Fitting an antibody to the loops of a RidA family protein

How does an antibody grip a surface made mostly of loops, where acidic side chains and an arginine lie among prolines, glycines and small hydrophobic groups? Charges that leave water need new partners, while nonpolar patches need a close fit. That was the problem posed by this target, a RidA family protein from Actinomycetota. Every structure here came from a model, and every effect on binding was predicted by evaluating those structures, not measured.

The target sequence: MVQPAGHYELYTTEQGWVFVSGQTGEDGDRLAPDLSAQTAQAIRNIATILEGAGASLEDVKKTTCFLANIDDFAEFNAAYARGMGTAKPARSTVGVAGLPDGALVEIEAWAFLRQ

The starting antibody Fv: VH: EVKLEESGGGLVQPGGSMKLSCATSGFFFGLYLMDWVRQSPEKGLEWVAEIRTAYKGGATYYAESVKGRFTISRDDSKRRVYLQMNTLRAEDTGIYYCTGGKNRATGLEYWGQGTLVTVSA VL: DVVMTQTPLSLPVSLGNQASISCRSSQSLVDEFGVIYLHWYLQKPGQSPKLLIYKASKRASGVPDRFSGSGSGTDFTLKISRVEAEDLGVYFCSQSFDRSRTFGSGTKLEIK

The predicted pose of the binder on its target:
């Protein structure tokens, strides 16, 4: 997982909600080699951030997924399903003009913890 | 069409200063790390400096031979990268290329045509 | 710094023949994901360098398939299956594994 390098936090909380910043398939300064590996790593990064906030993937209510190339949707979808396991939040998936550092995918997540 | 155009080179005396500029167009500049690479007959291609994207905090890195004397910077709103060169030495003579890539693993994807810097008494 | 050693320094070749250029790094260029930080550039006469191969074996956009790269760890090879006149120039290998970049000394490909 990558520490914030700009004007943002890894996550914020409000009244039981946990807002996780967009995660790419980076681990430290290294980017996973392909779309499937990057999707898996992005989900692992989200899970790690959620753990720091006292939450897990099972608490995620919404994901937004950004693809550098929407034609990768089928490969992304398979890797996403493997990475999310039994967690099945609402999801948006869109193609974008570009992602930072040559990333093929970025995922943000909203989780809810009952208080 | 991607374009990188260096300017600011020329003749300078040892100990002098010079600022190189690189104007870019045709790609999403803010998503690219940017580098300066120089070339001389004696040393071939020699990396000089790199500046990372805002997503990486704009971190800068320098070759040991220029550390403390050169400063790389970028202006994403103008799509420009700069190289401030101070305390110039004869061994800094060469053609300076503006170049960049998406990340460290993709190599340097785009190159300008270069600007000549001559450091001579 | 990682040292890049290219051989040969000069490679005369007949058009249509295969060419092979070697590059060795002083340390492994492979990260924890298995990604290889080795690249090849071609500088044609009077031009700036241009990326040919990245990640040891991936062709950059517009690069013909007669160019192929291979290798892992510390030993890398660039092959040109059938040399054409437009392939003449100086070939450089380069690493970007650490926070620096280093280039080999170049291999001049020229007509025999």
């Amino acid at each position: 997982m990558v520490q914030p390098a700009g004007h943002y936090e890894l996550y914020t909380t409000e009244q039981g909600w946990v807002f996780v910043s967009g995660q790419t398939g980076e681990d430290g300064d290294r980017l996973a080699p392909d779309l499937s590996a990057q999707t898996a790593q992005a989900i692992r990064n989200i899970a790690t951030i959620l753990e720091g906030a006292g939450a897990s993937l099972e608490d995620v209510k919404k994901t937004t997924c950004f693809l550098a190339n929407i034609d990768d949707f089928a490969e992304f979808n398979a890797a996403y399903a493997r990475g999310m396991g039994t967690a099945k939040p609402a999801r948006s998936t869109v193609g974008v003009a570009g992602l930072p550092d040559g990333a093929l995918v970025e995922i943000e997540a909203w989780a809810f913890l009952r208080q | 069409e991607v374009k990188l155009e260096e300017s600011g080179g020329g003749l300078v005396q040892p100990g002098g200063s010079m600022k190189l500029s690189c104007a870019t167009s045709g790609f999403f500049f803010g998503l690219y790390l940017m580098d300066w690479v120089r070339q001389s007959p004696e040393k071939g291609l020699e990396w000089v400096a790199e500046i990372r994207t805002a997503y990486k905090g704009g971190a800068t890195y320098y070759a040991e031979s220029v550390k403390g004397r050169f400063t790389i910077s970028r202006d994403d709103s103008k799509r420009r990268v700069y190289l401030q060169m101070n305390t110039l030495r004869a061994e800094d003579t060469g053609i300076y290329y503006c170049t960049g890539g998406k990340n460290r693993a993709t190599g340097l994807e785009y190159w300008g045509q270069g600007t000549l810097v001559t450091v001579s008494a | 710094d990682v040292v890049m050693t290219q051989t040969p320094l000069s490679l005369p070749v007949s058009l249509g023949n295969q060419a092979s250029i070697s590059c060795r790094s002083s340390q492994s260029l492979v990260d924890e994901f298995g990604v290889i930080y080795l690249h090849w550039y071609l500088q044609k006469p009077g031009q700036s360098p241009k990326l040919l191969i990245y990640k040891a074996s991936k062709r950059a956009s517009g690069v013909p398939d007669r160019f192929s790269g291979s290798g892992s760890g510390t030993d890398f090879t660039l092959k040109i299956s059938r040399v054409e006149a437009e392939d003449l120039g100086v070939y450089f290998c380069s690493q970007s594994f650490d926070r620096s970049r280093t280039f080999g000394s170049g291999t001049k490909l020229e007509i025999k």

Numbering runs sequentially along each chain. Antibody residues are marked HC (heavy chain) or LC (light chain), and unmarked residues belong to the target. At the start, the HC lay mainly against the loop from Gly98 to Gly102, and the LC against the stretch from Asp27 to Pro33. Each design was built from, and compared with, the best so far: the incumbent.

Design 1. We began with LC V35F and LC F97E. LC Val35, in CDR-L1, had rested against Pro33, while LC Phe97, in CDR-L3, had lain against Arg30 and hydrogen-bonded to it through the backbone. The design ranked far worse, and the model could not place it reliably. A ring may have crowded Pro33, or glutamate may have covered Arg30 poorly despite its complementary charge.

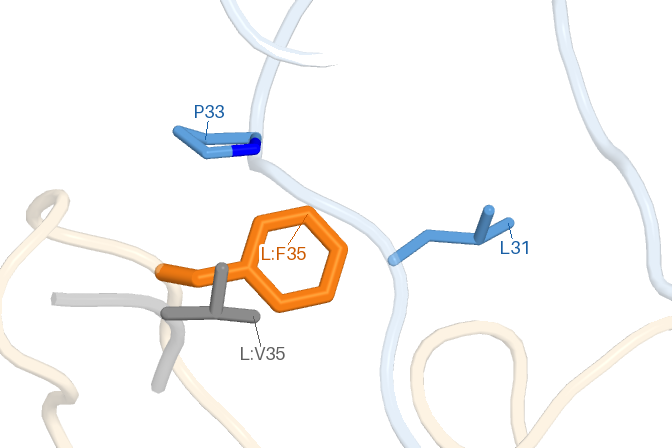
LC V35F beside Leu31 and Pro33, with the old side chain gray, the new one orange and target residues blue. Dashes in these pictures mark polar contacts in a single prediction; the description keeps to bonds found in a majority of the models.

Design 2. The same neighbors of Pro33 and Arg30 received milder mutations, LC V35L and LC F97Y. This pair was predicted to bind far worse, again without a dependable pose. Leucine reaches farther than valine and tyrosine adds a hydroxyl, so even a small addition may have disturbed the fit.

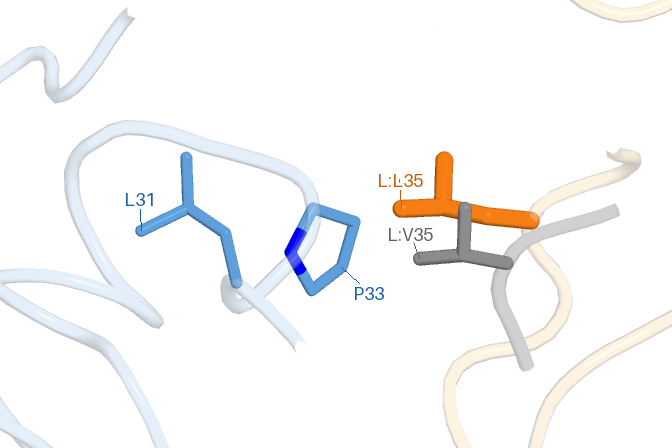
LC V35L near Leu31 and Pro33.

Design 3. Next came HC G58S in CDR-H2 and HC R104F in CDR-H3, where neither original residue had held steady contact with the target. The design ranked better and became the incumbent. The new residues made no steady contact either, leaving the gain unexplained by the interface; an effect on loop shape was one possibility.

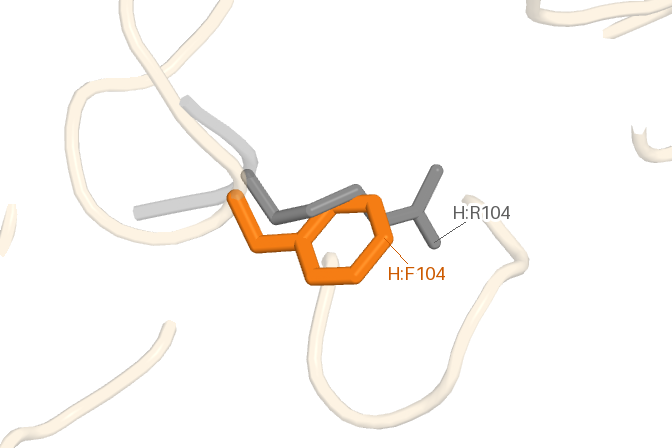
HC R104F, with no target residue close enough to draw.

Design 4. LC V35I and LC F97Y revisited the valine on Pro33 and the phenylalanine on Arg30. By the model, the result was far less likely to bind. Both replacements kept those contacts, and HC Lys56 gained a salt bridge to Asp101, but LC Phe33 lost Gln41 and HC Leu31 lost Pro100. Added bulk may have shifted the whole antibody, though either mutation could have been responsible.

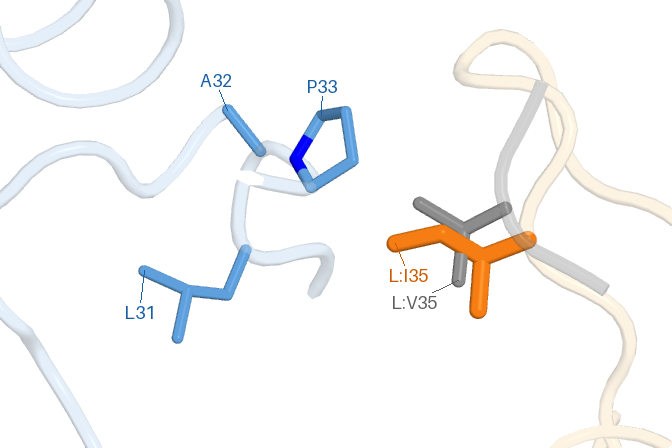
LC V35I alongside Leu31, Ala32 and Pro33.

Design 5. This design combined HC K56E, HC K102N, HC N103K and LC Y37K. HC Lys56 had formed a salt bridge with Glu26 and touched Asp101, HC Lys102 had met Gly102, and HC Asn103 had hydrogen-bonded to the Asp101 backbone. LC Tyr37 had flanked Arg30. Predicted binding was far worse, and no reliable pose emerged. Like charges plausibly contributed, with glutamate now facing acids and lysine facing arginine.

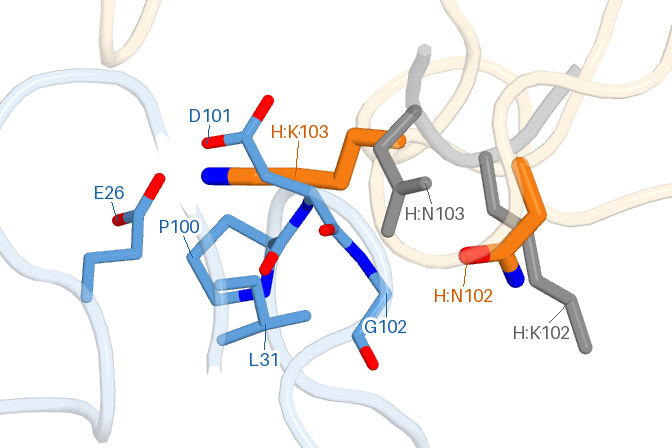
HC N103K and HC K102N, overlaid on the earlier design's pose, near Glu26, Pro100, Asp101 and Gly102.

Design 6. HC F28Q replaced a CDR-H1 ring that had only grazed Ala97, and HC Y55F removed the hydroxyl from a CDR-H2 ring lying on Pro100. The model judged this design more likely to bind, so both were carried forward. HC Gln28 hydrogen-bonded to the Ala97 backbone, while HC Phe55 stayed on Pro100. The new bond may have helped, as may a less polar ring against proline.

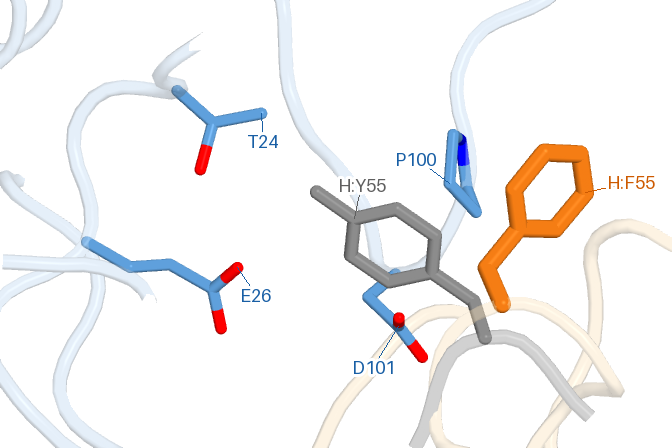
HC Y55F with Thr24, Glu26, Pro100 and Asp101.

Design 7. Here the mutations were HC L31F, HC K102R and HC F104L. HC Leu31 had covered Gly98 and Pro100, HC Lys102 had brushed Asp101 and Gly102, and HC Phe104 had just reached Asp29. The design ranked worse. HC Phe31 added Leu99 and LC Glu32 met Arg30, but HC Arg102 remained marginal, HC Leu104 had no steady contact, and the HC Gln28 hydrogen bond disappeared. The extra packing may have come at that bond's expense.

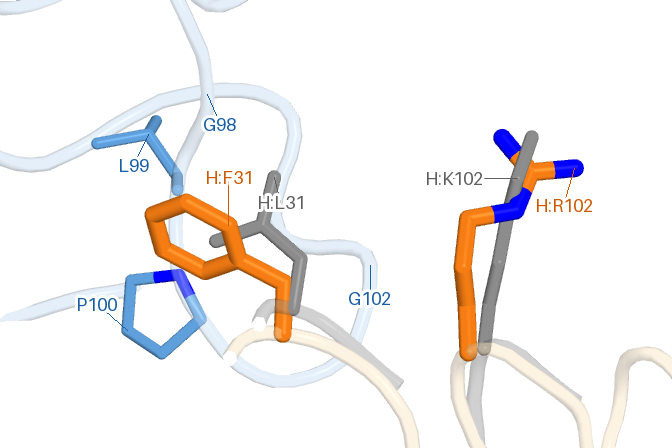
HC L31F and HC K102R along Gly98, Leu99, Pro100 and Gly102.

Design 8. We then saw HC L31N, HC F104V, LC K55Y and LC R99I together. HC Leu31 had sat on Gly98 and Pro100, HC Phe104 had skimmed Asp29, LC Lys55 had skimmed Pro33, and LC Arg99 had formed a salt bridge with Asp29. The combination was predicted to bind far worse and lacked a trustworthy pose. A polar amide against a nonpolar patch was one suspect, and the removed salt bridge another.

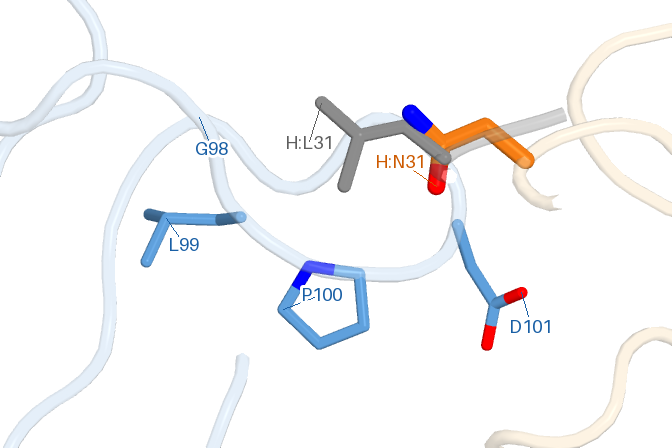
HC L31N facing Gly98, Leu99, Pro100 and Asp101.

Design 9. This one carried HC T53N, HC K102E, LC F97Y and LC D98E. HC Thr53 had hydrogen-bonded to Asp101, and HC Lys102 had lightly touched Asp101 and Gly102. LC Phe97 had held Arg30 by packing and a backbone bond, and LC Asp98 by a salt bridge. It ranked better and took over as incumbent. HC Asn53 and LC Tyr97 preserved their predecessors' contacts, HC Glu102 settled on Gly102, and HC Lys56 traded packing on Asp101 for a salt bridge. LC Glu98 lost steady contact. No single mutation could be credited, but tyrosine was evidently tolerated here, which pointed toward LC position 35 as the trouble in designs 2 and 4.

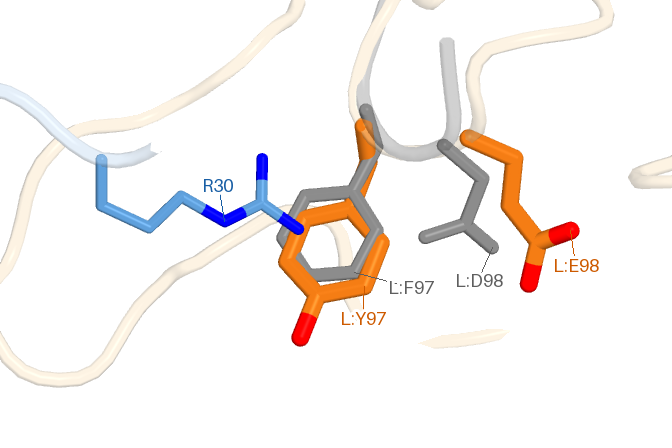
LC F97Y and LC D98E near Arg30.

Design 10. HC F55P, HC E102L, HC F104P and LC Y37Q replaced residues that had rested on Pro100, Gly102, Asp29 and Arg30, respectively. The model made this design far less likely to bind. HC Pro55 and HC Leu102 kept their partners, but HC Pro104 lost Asp29, LC Gln37 scarcely reached Arg30, and HC Leu31 left Leu99 and Pro100. Gains included a backbone hydrogen bond from HC Gly57 to Ala5 and a salt bridge from LC Glu32 to Arg30. These apparently could not offset the loss of aromatic surface, or possible loop distortion by proline.

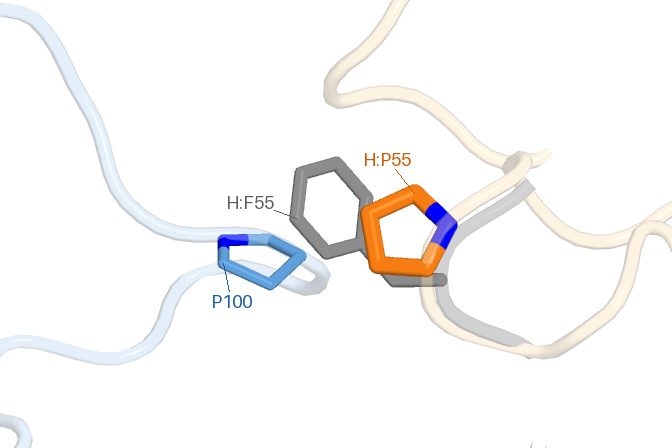
HC F55P against Pro100.

Design 11. The next mutations were HC N53T, HC G57Y, HC F104Q and LC D31Y. HC Asn53 had hydrogen-bonded to Asp101, HC Gly57 had grazed Ala5, HC Phe104 had leaned on Asp29, and LC Asp31 had adjoined Arg30. The design ranked far worse, with its placement uncertain. Threonine had already served at HC position 53, so likelier causes included a bulky ring replacing glycine and the loss of an acid beside Arg30.

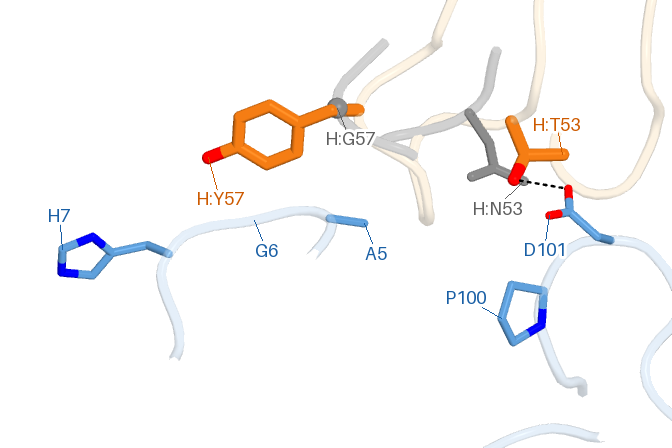
HC G57Y and HC N53T near Ala5, Gly6, His7, Pro100 and Asp101.

Design 12. HC F55V shrank the side chain on Pro100, while HC N103Y enlarged the one bonded to the Asp101 backbone. Together they were predicted to bind far worse, and the model found no convincing pose. Valine probably covered proline less well, and tyrosine may have been too long to reproduce asparagine's hydrogen bond.

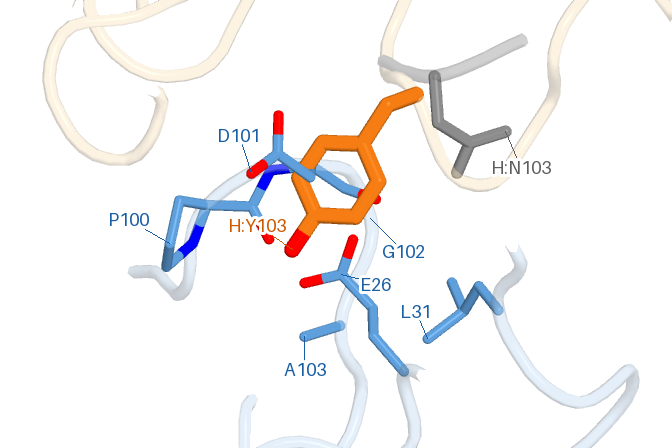
HC N103Y, overlaid on the earlier design's pose, among Glu26, Leu31, Pro100, Asp101 and Gly102.

Design 13. HC N53D altered a hydrogen-bond partner of Asp101, and LC D31F altered the acid beside Arg30. Binding became far less likely by the model, which again gave no reliable placement. Aspartate lacks asparagine's donor group and would tend to repel Asp101, while phenylalanine offered Arg30 no countercharge.

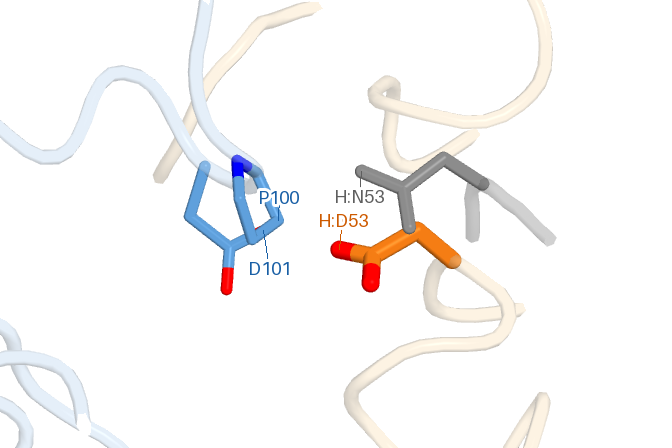
HC N53D next to Pro100 and Asp101.

Design 14. HC L108F, LC E32S and LC S100P fell at the margins: LC Glu32 had brushed Arg30, and the others had made no steady contact. The design ranked better and replaced the incumbent. None of the new residues touched the target steadily, and the LC Arg99 salt bridge to Asp29 was lost, suggesting it was dispensable. The contacts did not explain this gain, although proline may have stiffened CDR-L3.

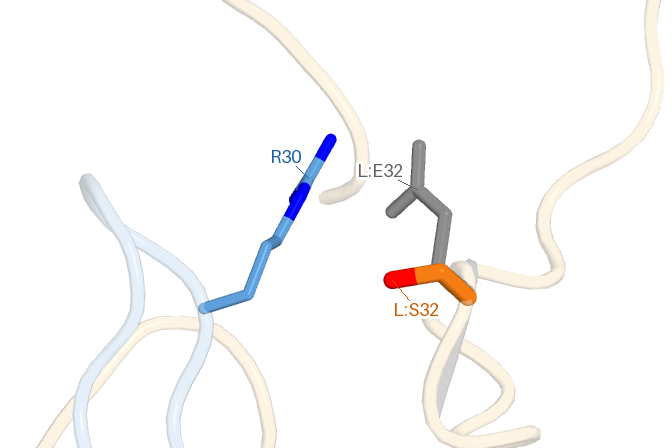
LC E32S near Arg30.

Design 14 was the best overall, ranking far better than the start, with a confidently predicted interface. It carried HC F28Q, T53N, Y55F, G58S, K102E, R104F and L108F, together with LC E32S, F97Y, D98E and S100P.

Its sequence: VH: EVKLEESGGGLVQPGGSMKLSCATSGFQFGLYLMDWVRQSPEKGLEWVAEIRNAFKGSATYYAESVKGRFTISRDDSKRRVYLQMNTLRAEDTGIYYCTGGENFATGFEYWGQGTLVTVSA VL: DVVMTQTPLSLPVSLGNQASISCRSSQSLVDSFGVIYLHWYLQKPGQSPKLLIYKASKRASGVPDRFSGSGSGTDFTLKISRVEAEDLGVYFCSQSYERPRTFGSGTKLEIK

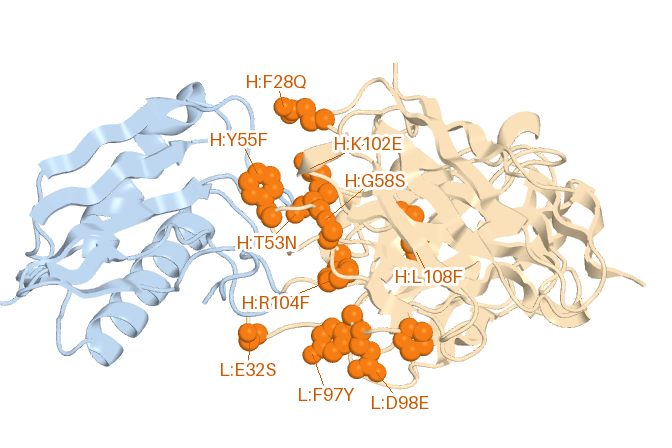
The final complex, with the target pale blue, the antibody pale orange and side chains differing from the start as orange spheres.

So what did this target want? Mutations always came in groups, so each preference remains an inference. For the acids, the predictions favored positive charges and hydrogen-bond donors: HC Arg52 bridging Asp29 and Asp101, HC Lys56 bridging Glu26 and Asp101, and HC Asn53 and HC Asn103 bonding to Asp101. For the patch from Gly98 to Pro100, they favored HC Leu31 and the ring of HC Phe55, with HC Gln28 reaching the Ala97 backbone. HC Glu102 met Gly102, and HC Phe104 covered Asp29.

Around Arg30, the predictions favored aromatic residues at LC positions 37 and 97 and an acid at LC position 31. LC Phe33 spread from Asp27 across Pro33 to Gln41, beside a compact LC Val35. They disfavored designs that enlarged that valine, put acids at HC positions 53 or 56, replaced HC Asn103 with larger residues, or gave up the rings on Pro100 and Arg30.